Interviewer: The target is the polymerase beta nucleotidyltransferase domain-containing protein from Dissulfurispira thermophila.

Target sequence: MPDKVDIFRHMKDNLSSAEIPAEIVAVYLYGSALEGRLRGDSDIDIAILPSPNVAEDDVLRLISIMEDIVTKKAKEIGLNNKVSVFNLKGRLVSVLLQYSVISNGSLIYELQQLRPYRRAFENYVKSEYFDFIPYYRELTEIRHGKAEV

Starting minibinder: MKIELDTAYDEKSDIFQIQVRVSSDDGSKSVYLTKNLKGKPSLARRREETKKLLDEALEEFNS

This is the structural model for those sequences.
């Protein structure tokens, strides 16, 4: 139980549509910061879900803006950790990584009017994950390998 | 020996990528192969192509 400043609670309570670009549908916190195991040399791991049809150059700008916002919010509670922002819809992003973020991470911001889009994205990732995992695990075990998904 | 399978989809290019890594337990030998498919292939197509790619990776790993 974190008896100190809870980065998840702080981020969730202090991220608002007033400062988050309208092109960002959702923001997730994941990794060690979420688990309360953030160390001084650890990154604060953030994932973003951009809205449909955002150009690649705009995503890079959105990543930079979100890094700045989250860095500022972390400093408000005494954290100077580097912030790593990950685009969930990036080029050839692993389904396993997408699933880990949406299932083991926590939603700290969403744009309410695009909630159906976010839910559709999450449902797609879950569908791909559950179609993929049993088959891949079976295939690797038959060939005497260790399946790590 | 470890076998790692993964997939990725890139919406902008409409490419579905199958990823296969076969490595020795100590990591000293590793084969990594990928295959790109156009669009969103059916589950059956994905399974077929994954098996082919894994067979290719195993052949290379054992050569």
């Amino acid at each position: 139980m974190p008896d100190k400043v809870d980065i998840f609670r702080h981020m969730k309570d202090n991220l608002s549509s007033a400062e988050i670009p309208a092109e960002i549908v959702a923001v997730y916190l994941y990794g060690s910061a979420l688990e309360g195991r953030l160390r001084g040399d650890s990154d604060i791991d953030i994932a973003i879900l951009p809205s449909p049809n955002v150009a690649e150059d705009d995503v890079l700008r959105l990543i930079s803006i979100m890094e700045d916002i989250v860095t500022k919010k972390a400093k408000e509670i005494g954290l100077n950790n580097k912030v790593s922002v990950f685009n969930l819809k990036g080029r050839l992003v692993s389904v396993l990584l997408q699933y880990s973020v949406i299932s083991n991470g926590s939603l700290i911001y969403e744009l309410q009017q695009l909630r159906p889009y976010r839910r559709a994205f999450e449902n797609y990732v879950k569908s791909e994950y559950f179609d993929f995992i049993p088959y891949y695990r079976e295939l690797t075990e038959i060939r005497h390998g260790k399946a790590e998904v | 020996m470890k076998i790692e399978l993964d997939t990725a989809y890139d919406e902008k290019s409409d490419i579905f990528q199958i990823q296969v890594r076969v490595s020795s337990d100590d990591g000293s030998k590793s084969v990594y192969l990928t295959k790109n498919l156009k669009g969103k292939p059916s589950l059956a197509r994905r399974r077929e192509e994954t098996k082919k790619l894994l067979d290719e990776a195993l052949e290379e790993f054992n050569s």

Designer: All structures and binding outcomes here are a model's in silico predictions, not measurements.

Interviewer: What does Asp6→Tyr do in the binder's first strand?

Designer: It is inferior by the score, so the start remains the parent sequence. Neither version has a reliable pose on the target, so contacts cannot explain the difference.

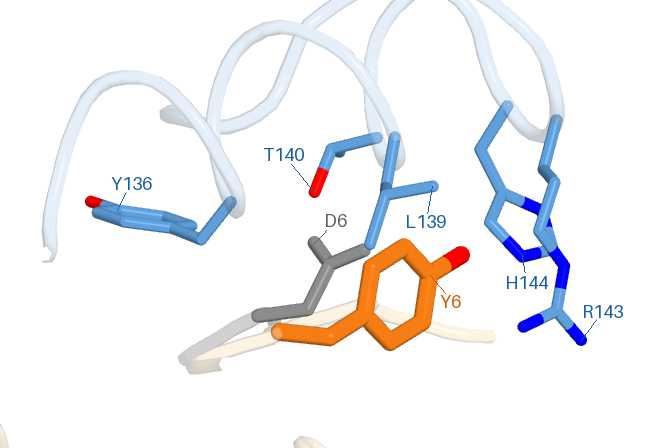
Asp6→Tyr, with the old binder laid onto the new pose, shows the old side chain in gray, the new in orange, and target residues including Tyr136, Leu139 and Arg143 in blue. In every panel, a dashed line is a polar contact in that particular model; the text goes by what most predictions agree on, which may be fewer bonds.

Interviewer: And Gln19→Arg, in the second strand?

Designer: A large predicted gain, and it enters the parent sequence. The previously unplaced binder now docks with Arg19 hydrogen-bonded to the backbone of target Leu92. Arginine's long reach and hydrogen-bond donors probably help anchor this target loop.

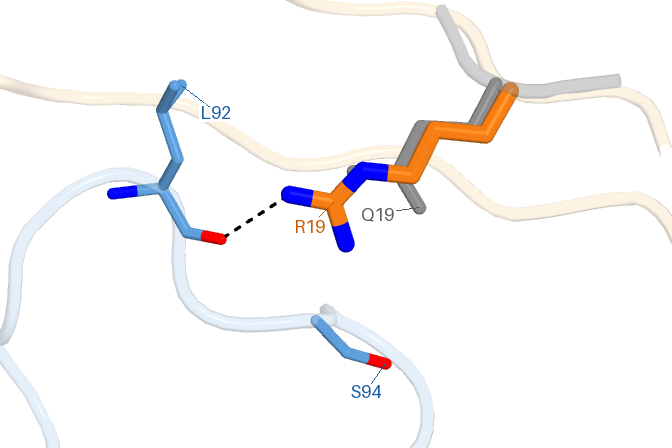
Gln19→Arg is shown with target Leu92 and Ser94.

Interviewer: How does Lys51→Glu fare in the binder's helix?

Designer: Predicted affinity is lower. Lysine rests against target Leu139, whereas glutamate only grazes target Tyr135 and Arg143. Binder Arg47 gains a backbone hydrogen bond to Tyr135, but binder Thr50 loses Leu139. Poorer coverage of that leucine may contribute here.

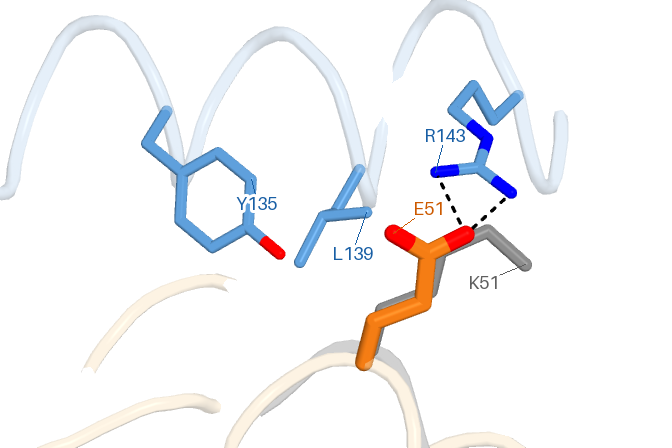
Lys51→Glu appears beside target Tyr135, Leu139 and Arg143.

Interviewer: What about Arg19→Leu, back in the second strand?

Designer: The calculation disfavors it, and arginine stays. Leucine's side chain cannot hydrogen-bond to the target Leu92 backbone and finds no lasting contact. Binder Ala8 picks up target Val93, and binder Asp10 forms a salt bridge with target Arg91, but these apparently do not compensate.

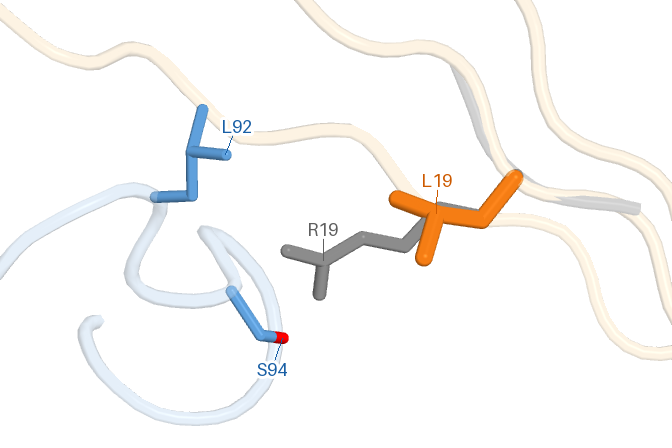
Arg19→Leu is drawn with target Leu92 and Ser94.

Interviewer: What happens with Asp6→Phe + Lys40→Met?

Designer: A large predicted loss. In the parent sequence, Asp6 hydrogen-bonds to target Ser94 and touches target Leu96, while Lys40, in a binder loop, lies against target Tyr124. With both made hydrophobic, no dependable pose remains, and neither substitution can be blamed alone.

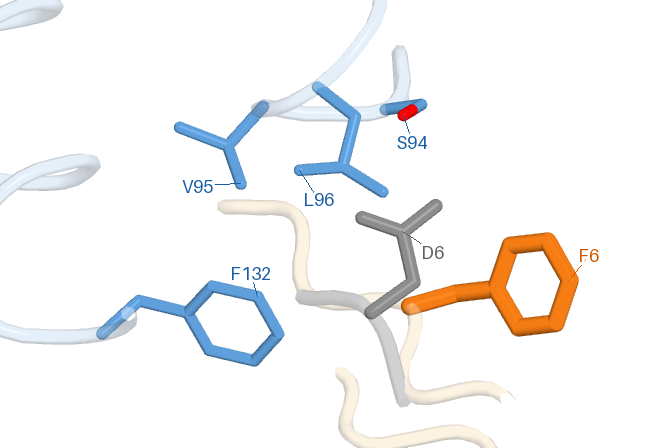
Asp6→Phe, with the variant laid onto the earlier pose, is shown near target Ser94, Val95, Leu96 and Phe132.

Interviewer: And Leu5→Ile, in the first strand?

Designer: It is inferior by the score. Leucine reaches target Phe132, Tyr136 and Leu139, while isoleucine keeps only Tyr136, and binder Thr50 also loses Leu139. Branching next to the backbone seems to fit this hydrophobic helix face less well.

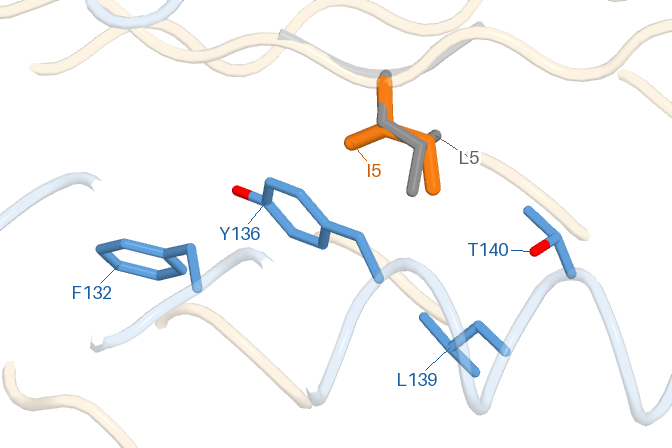
Leu5→Ile is shown among target Phe132, Tyr136, Leu139 and Thr140.

Interviewer: What does Thr7→Ile do on the same strand?

Designer: Predicted affinity is much higher, so Ile7 joins Arg19 in the parent sequence. Threonine already makes a backbone-to-backbone hydrogen bond with target Val95 and touches target Phe132. Isoleucine keeps both and also packs against Val95. A fully nonpolar side chain probably suits these greasy neighbors better than one bearing a hydroxyl.

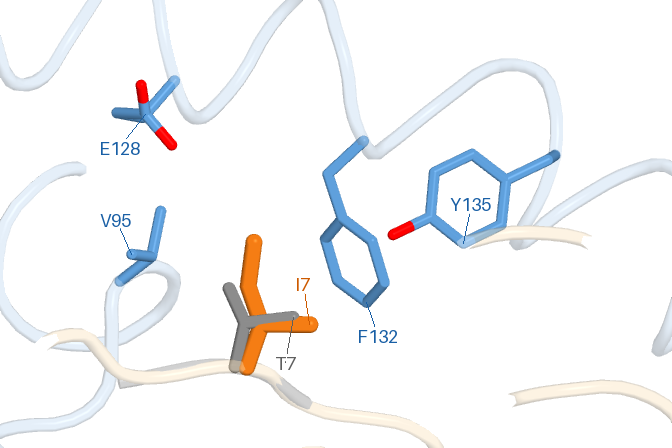
Thr7→Ile appears with target Val95, Glu128, Phe132 and Tyr135.

Interviewer: How does the trial of Ile7→Pro + Lys40→Asn turn out?

Designer: It is strongly disfavored by the calculation. Ile7 holds target Val95 and Phe132, and Lys40 hydrogen-bonds to target Tyr124, but the variant has no reliable placement. Proline lacks a backbone amide hydrogen and may disrupt the strand's pairing, though its effect cannot be separated from that of the shorter asparagine.

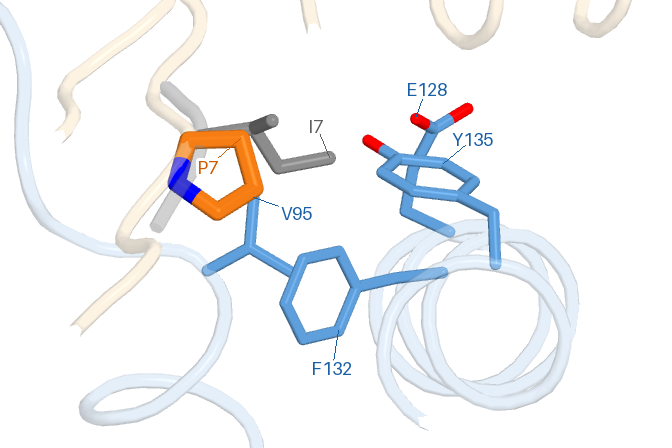
Ile7→Pro is drawn with target Val95, Glu128, Phe132 and Tyr135.

Interviewer: And Leu5→Val + Arg47→Asn?

Designer: Far inferior by the score. In the parent sequence, Leu5 spans target Phe132, Tyr136, Leu139 and Thr140, while helical Arg47 lies against target Tyr135 and forms a salt bridge with target Glu138. The variant no longer docks convincingly, perhaps because both side chains shorten and a charge disappears.

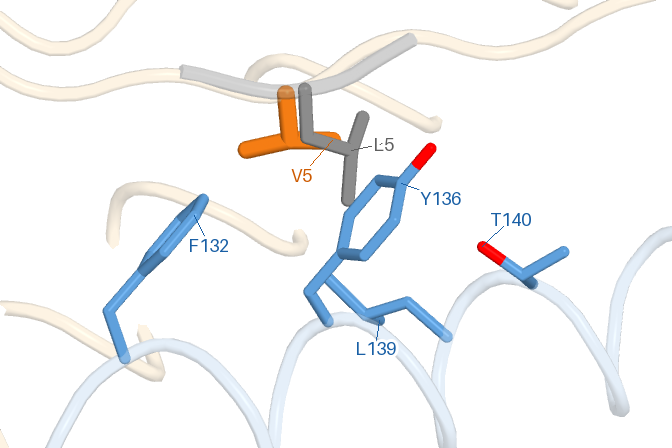
Leu5→Val is shown beside target Phe132, Tyr136, Leu139 and Thr140.

Interviewer: What does Lys51→Glu do now that Ile7 is present?

Designer: It is again a predicted loss. Both side chains touch target Leu139 this time, and glutamate turns a like-charge encounter with target Arg143 into a salt bridge. That looks helpful, so the contacts do not explain the result, and lost Leu139 packing cannot be the general reason glutamate fares poorly.

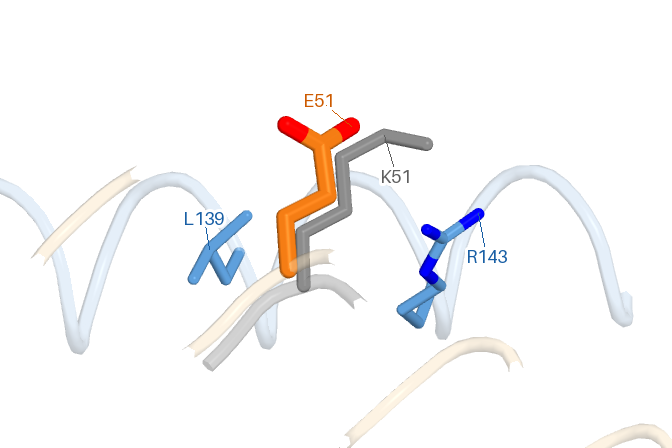
Lys51→Glu appears with target Leu139 and Arg143.

Interviewer: What about Ala8→Gln + Leu58→His?

Designer: Predicted affinity is much lower. Ala8, in the first strand, sits against target Leu92, and Leu58, in the helix, against target Arg143. With polar replacements at both, the pose becomes uncertain. This trial alone cannot tell which matters more.

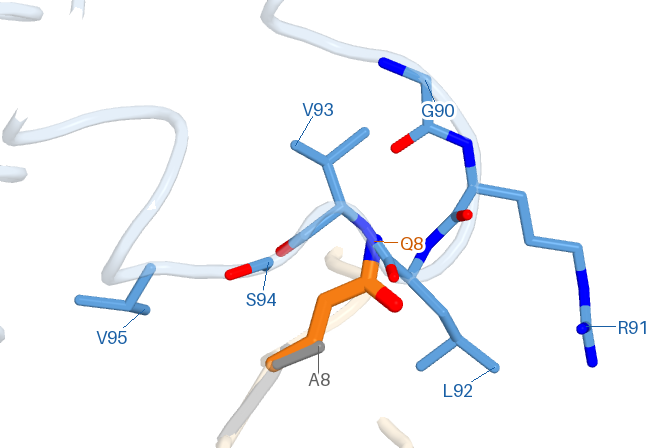
Ala8→Gln, with the variant laid onto the earlier pose, is shown along target Gly90 through Val95.

Interviewer: And Gln17→Leu, in the second strand?

Designer: A large predicted loss. Either residue touches target Leu92, so the local contact offers little explanation. Elsewhere, binder Asp10 gains a salt bridge with target Arg91, but binder Lys40 loses its hydrogen bond to target Tyr124 and binder Arg47 its salt bridge with target Glu138. The whole binder may sit differently.

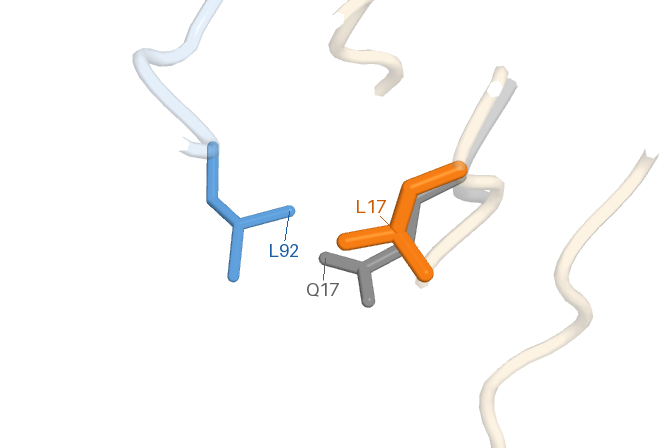
Gln17→Leu is drawn next to target Leu92.

Interviewer: How does Arg19→Gln + Lys51→Glu fare?

Designer: The calculation strongly disfavors it. Gln19 merely brushes target Leu92, without arginine's bond to its backbone, while position 51 keeps target Leu139. Binder Asp10 again pairs with target Arg91, but binder Leu5 loses target Phe132 and binder Lys40 its bond to target Tyr124. Lys51→Glu alone costs less on this parent sequence, which suggests that removing Arg19 adds to the damage.

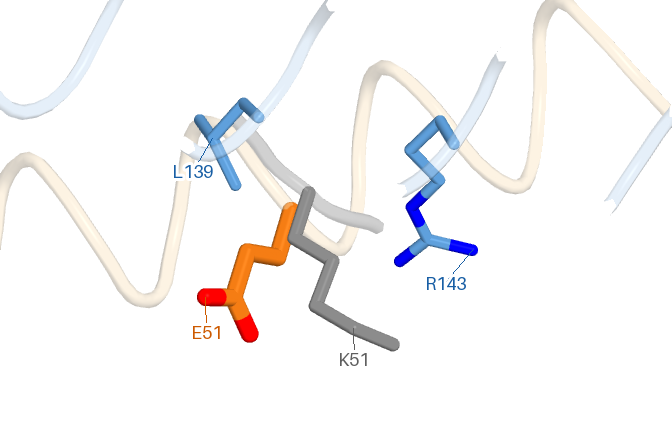
Lys51→Glu is shown with target Leu139 and Arg143.

Interviewer: What does Leu54→Ile do in the helix?

Designer: Predicted affinity is lower. Both isomers contact target Leu139 and Arg143, but binder Leu5 loses its hold on Leu139. The altered branching may disturb how neighboring side chains share that leucine.

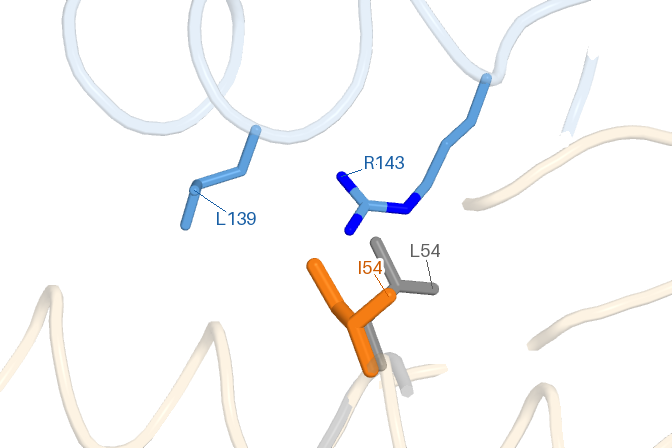
Leu54→Ile appears beside target Leu139 and Arg143.

Interviewer: And Ala44→Lys + Thr50→His, also in the helix?

Designer: The pair is superior by the score, and both enter the parent sequence. Position 44 makes no lasting target contact before or after. Thr50 touches target Tyr135 and Leu139, whereas His50 lies against target Phe132 and Tyr135 and hydrogen-bonds to the tyrosine. A polar ring plausibly suits this aromatic patch, but no variant separates the two substitutions.

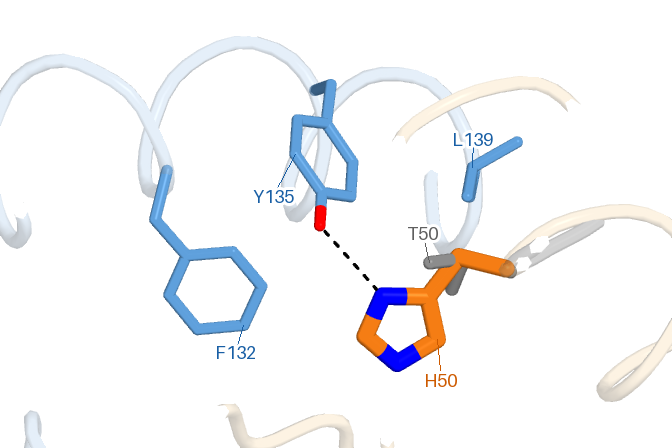
Thr50→His is drawn among target Phe132, Tyr135 and Leu139.

Interviewer: What does Ala8→Gln do by itself?

Designer: It gives a large predicted loss, so alanine stays. Glutamine trades alanine's contact with target Leu92 for packing against target Arg91 and a hydrogen bond to the target Gly90 backbone. Meanwhile, binder Ile7 loses its backbone bond with target Val95, and binder Asp6 and Asp10 lose target Leu96 and Leu92, respectively. The larger side chain probably pushes the strand out of place.

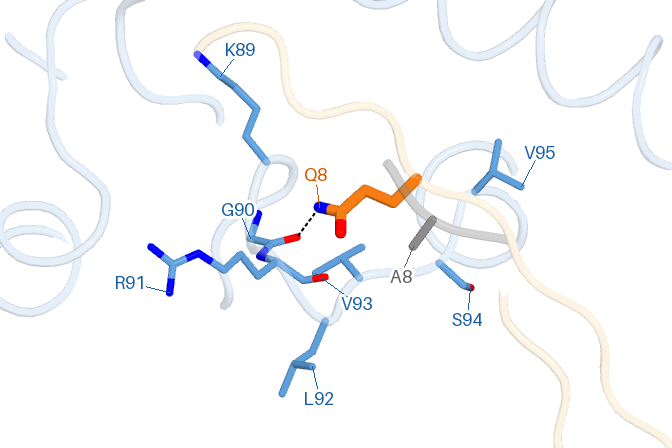
Ala8→Gln is shown along target Lys89 through Val95.

Interviewer: Which design is best overall?

Designer: The one carrying Thr7→Ile + Gln19→Arg + Ala44→Lys + Thr50→His. Its predicted affinity is far higher than the start's, and its interface is confidently modelled.

Final sequence: MKIELDIAYDEKSDIFQIRVRVSSDDGSKSVYLTKNLKGKPSLKRRREEHKKLLDEALEEFNS

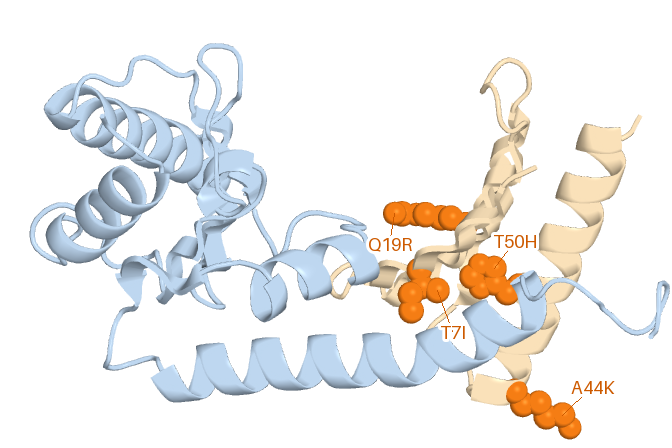
The whole final complex shows the target in pale blue and the binder in pale orange, with side chains that differ from the start as orange spheres.

Interviewer: What does this target want from a binder?

Designer: The predictions favor a first strand held by a backbone hydrogen bond to target Val95. On it, binder Ile7 supplies nonpolar bulk against target Val95 and Phe132, and binder Leu5 reaches across the hydrophobic helix face. Along the target loop, they favor a small Ala8, a polar Gln17 and a long hydrogen-bond donor, Arg19, on the binder, all meeting target Leu92. Binder Asp6 adds a hydrogen bond to target Ser94.

In the favored binder's helix, His50, introduced together with Lys44, meets target Phe132 and Tyr135, while binder Lys51 and Leu54 cover target Leu139. Binder Arg46 and Arg47 pair with target Glu128 and Glu138, and binder Lys40 bonds to target Tyr124.

The predictions disfavor glutamine at binder position 8, leucine at 17 or 19, isoleucine at 5 or 54, and glutamate at 51. They also caution against judging a substitution by one new salt bridge or hydrogen bond, since several variants gain one and still have lower predicted affinity.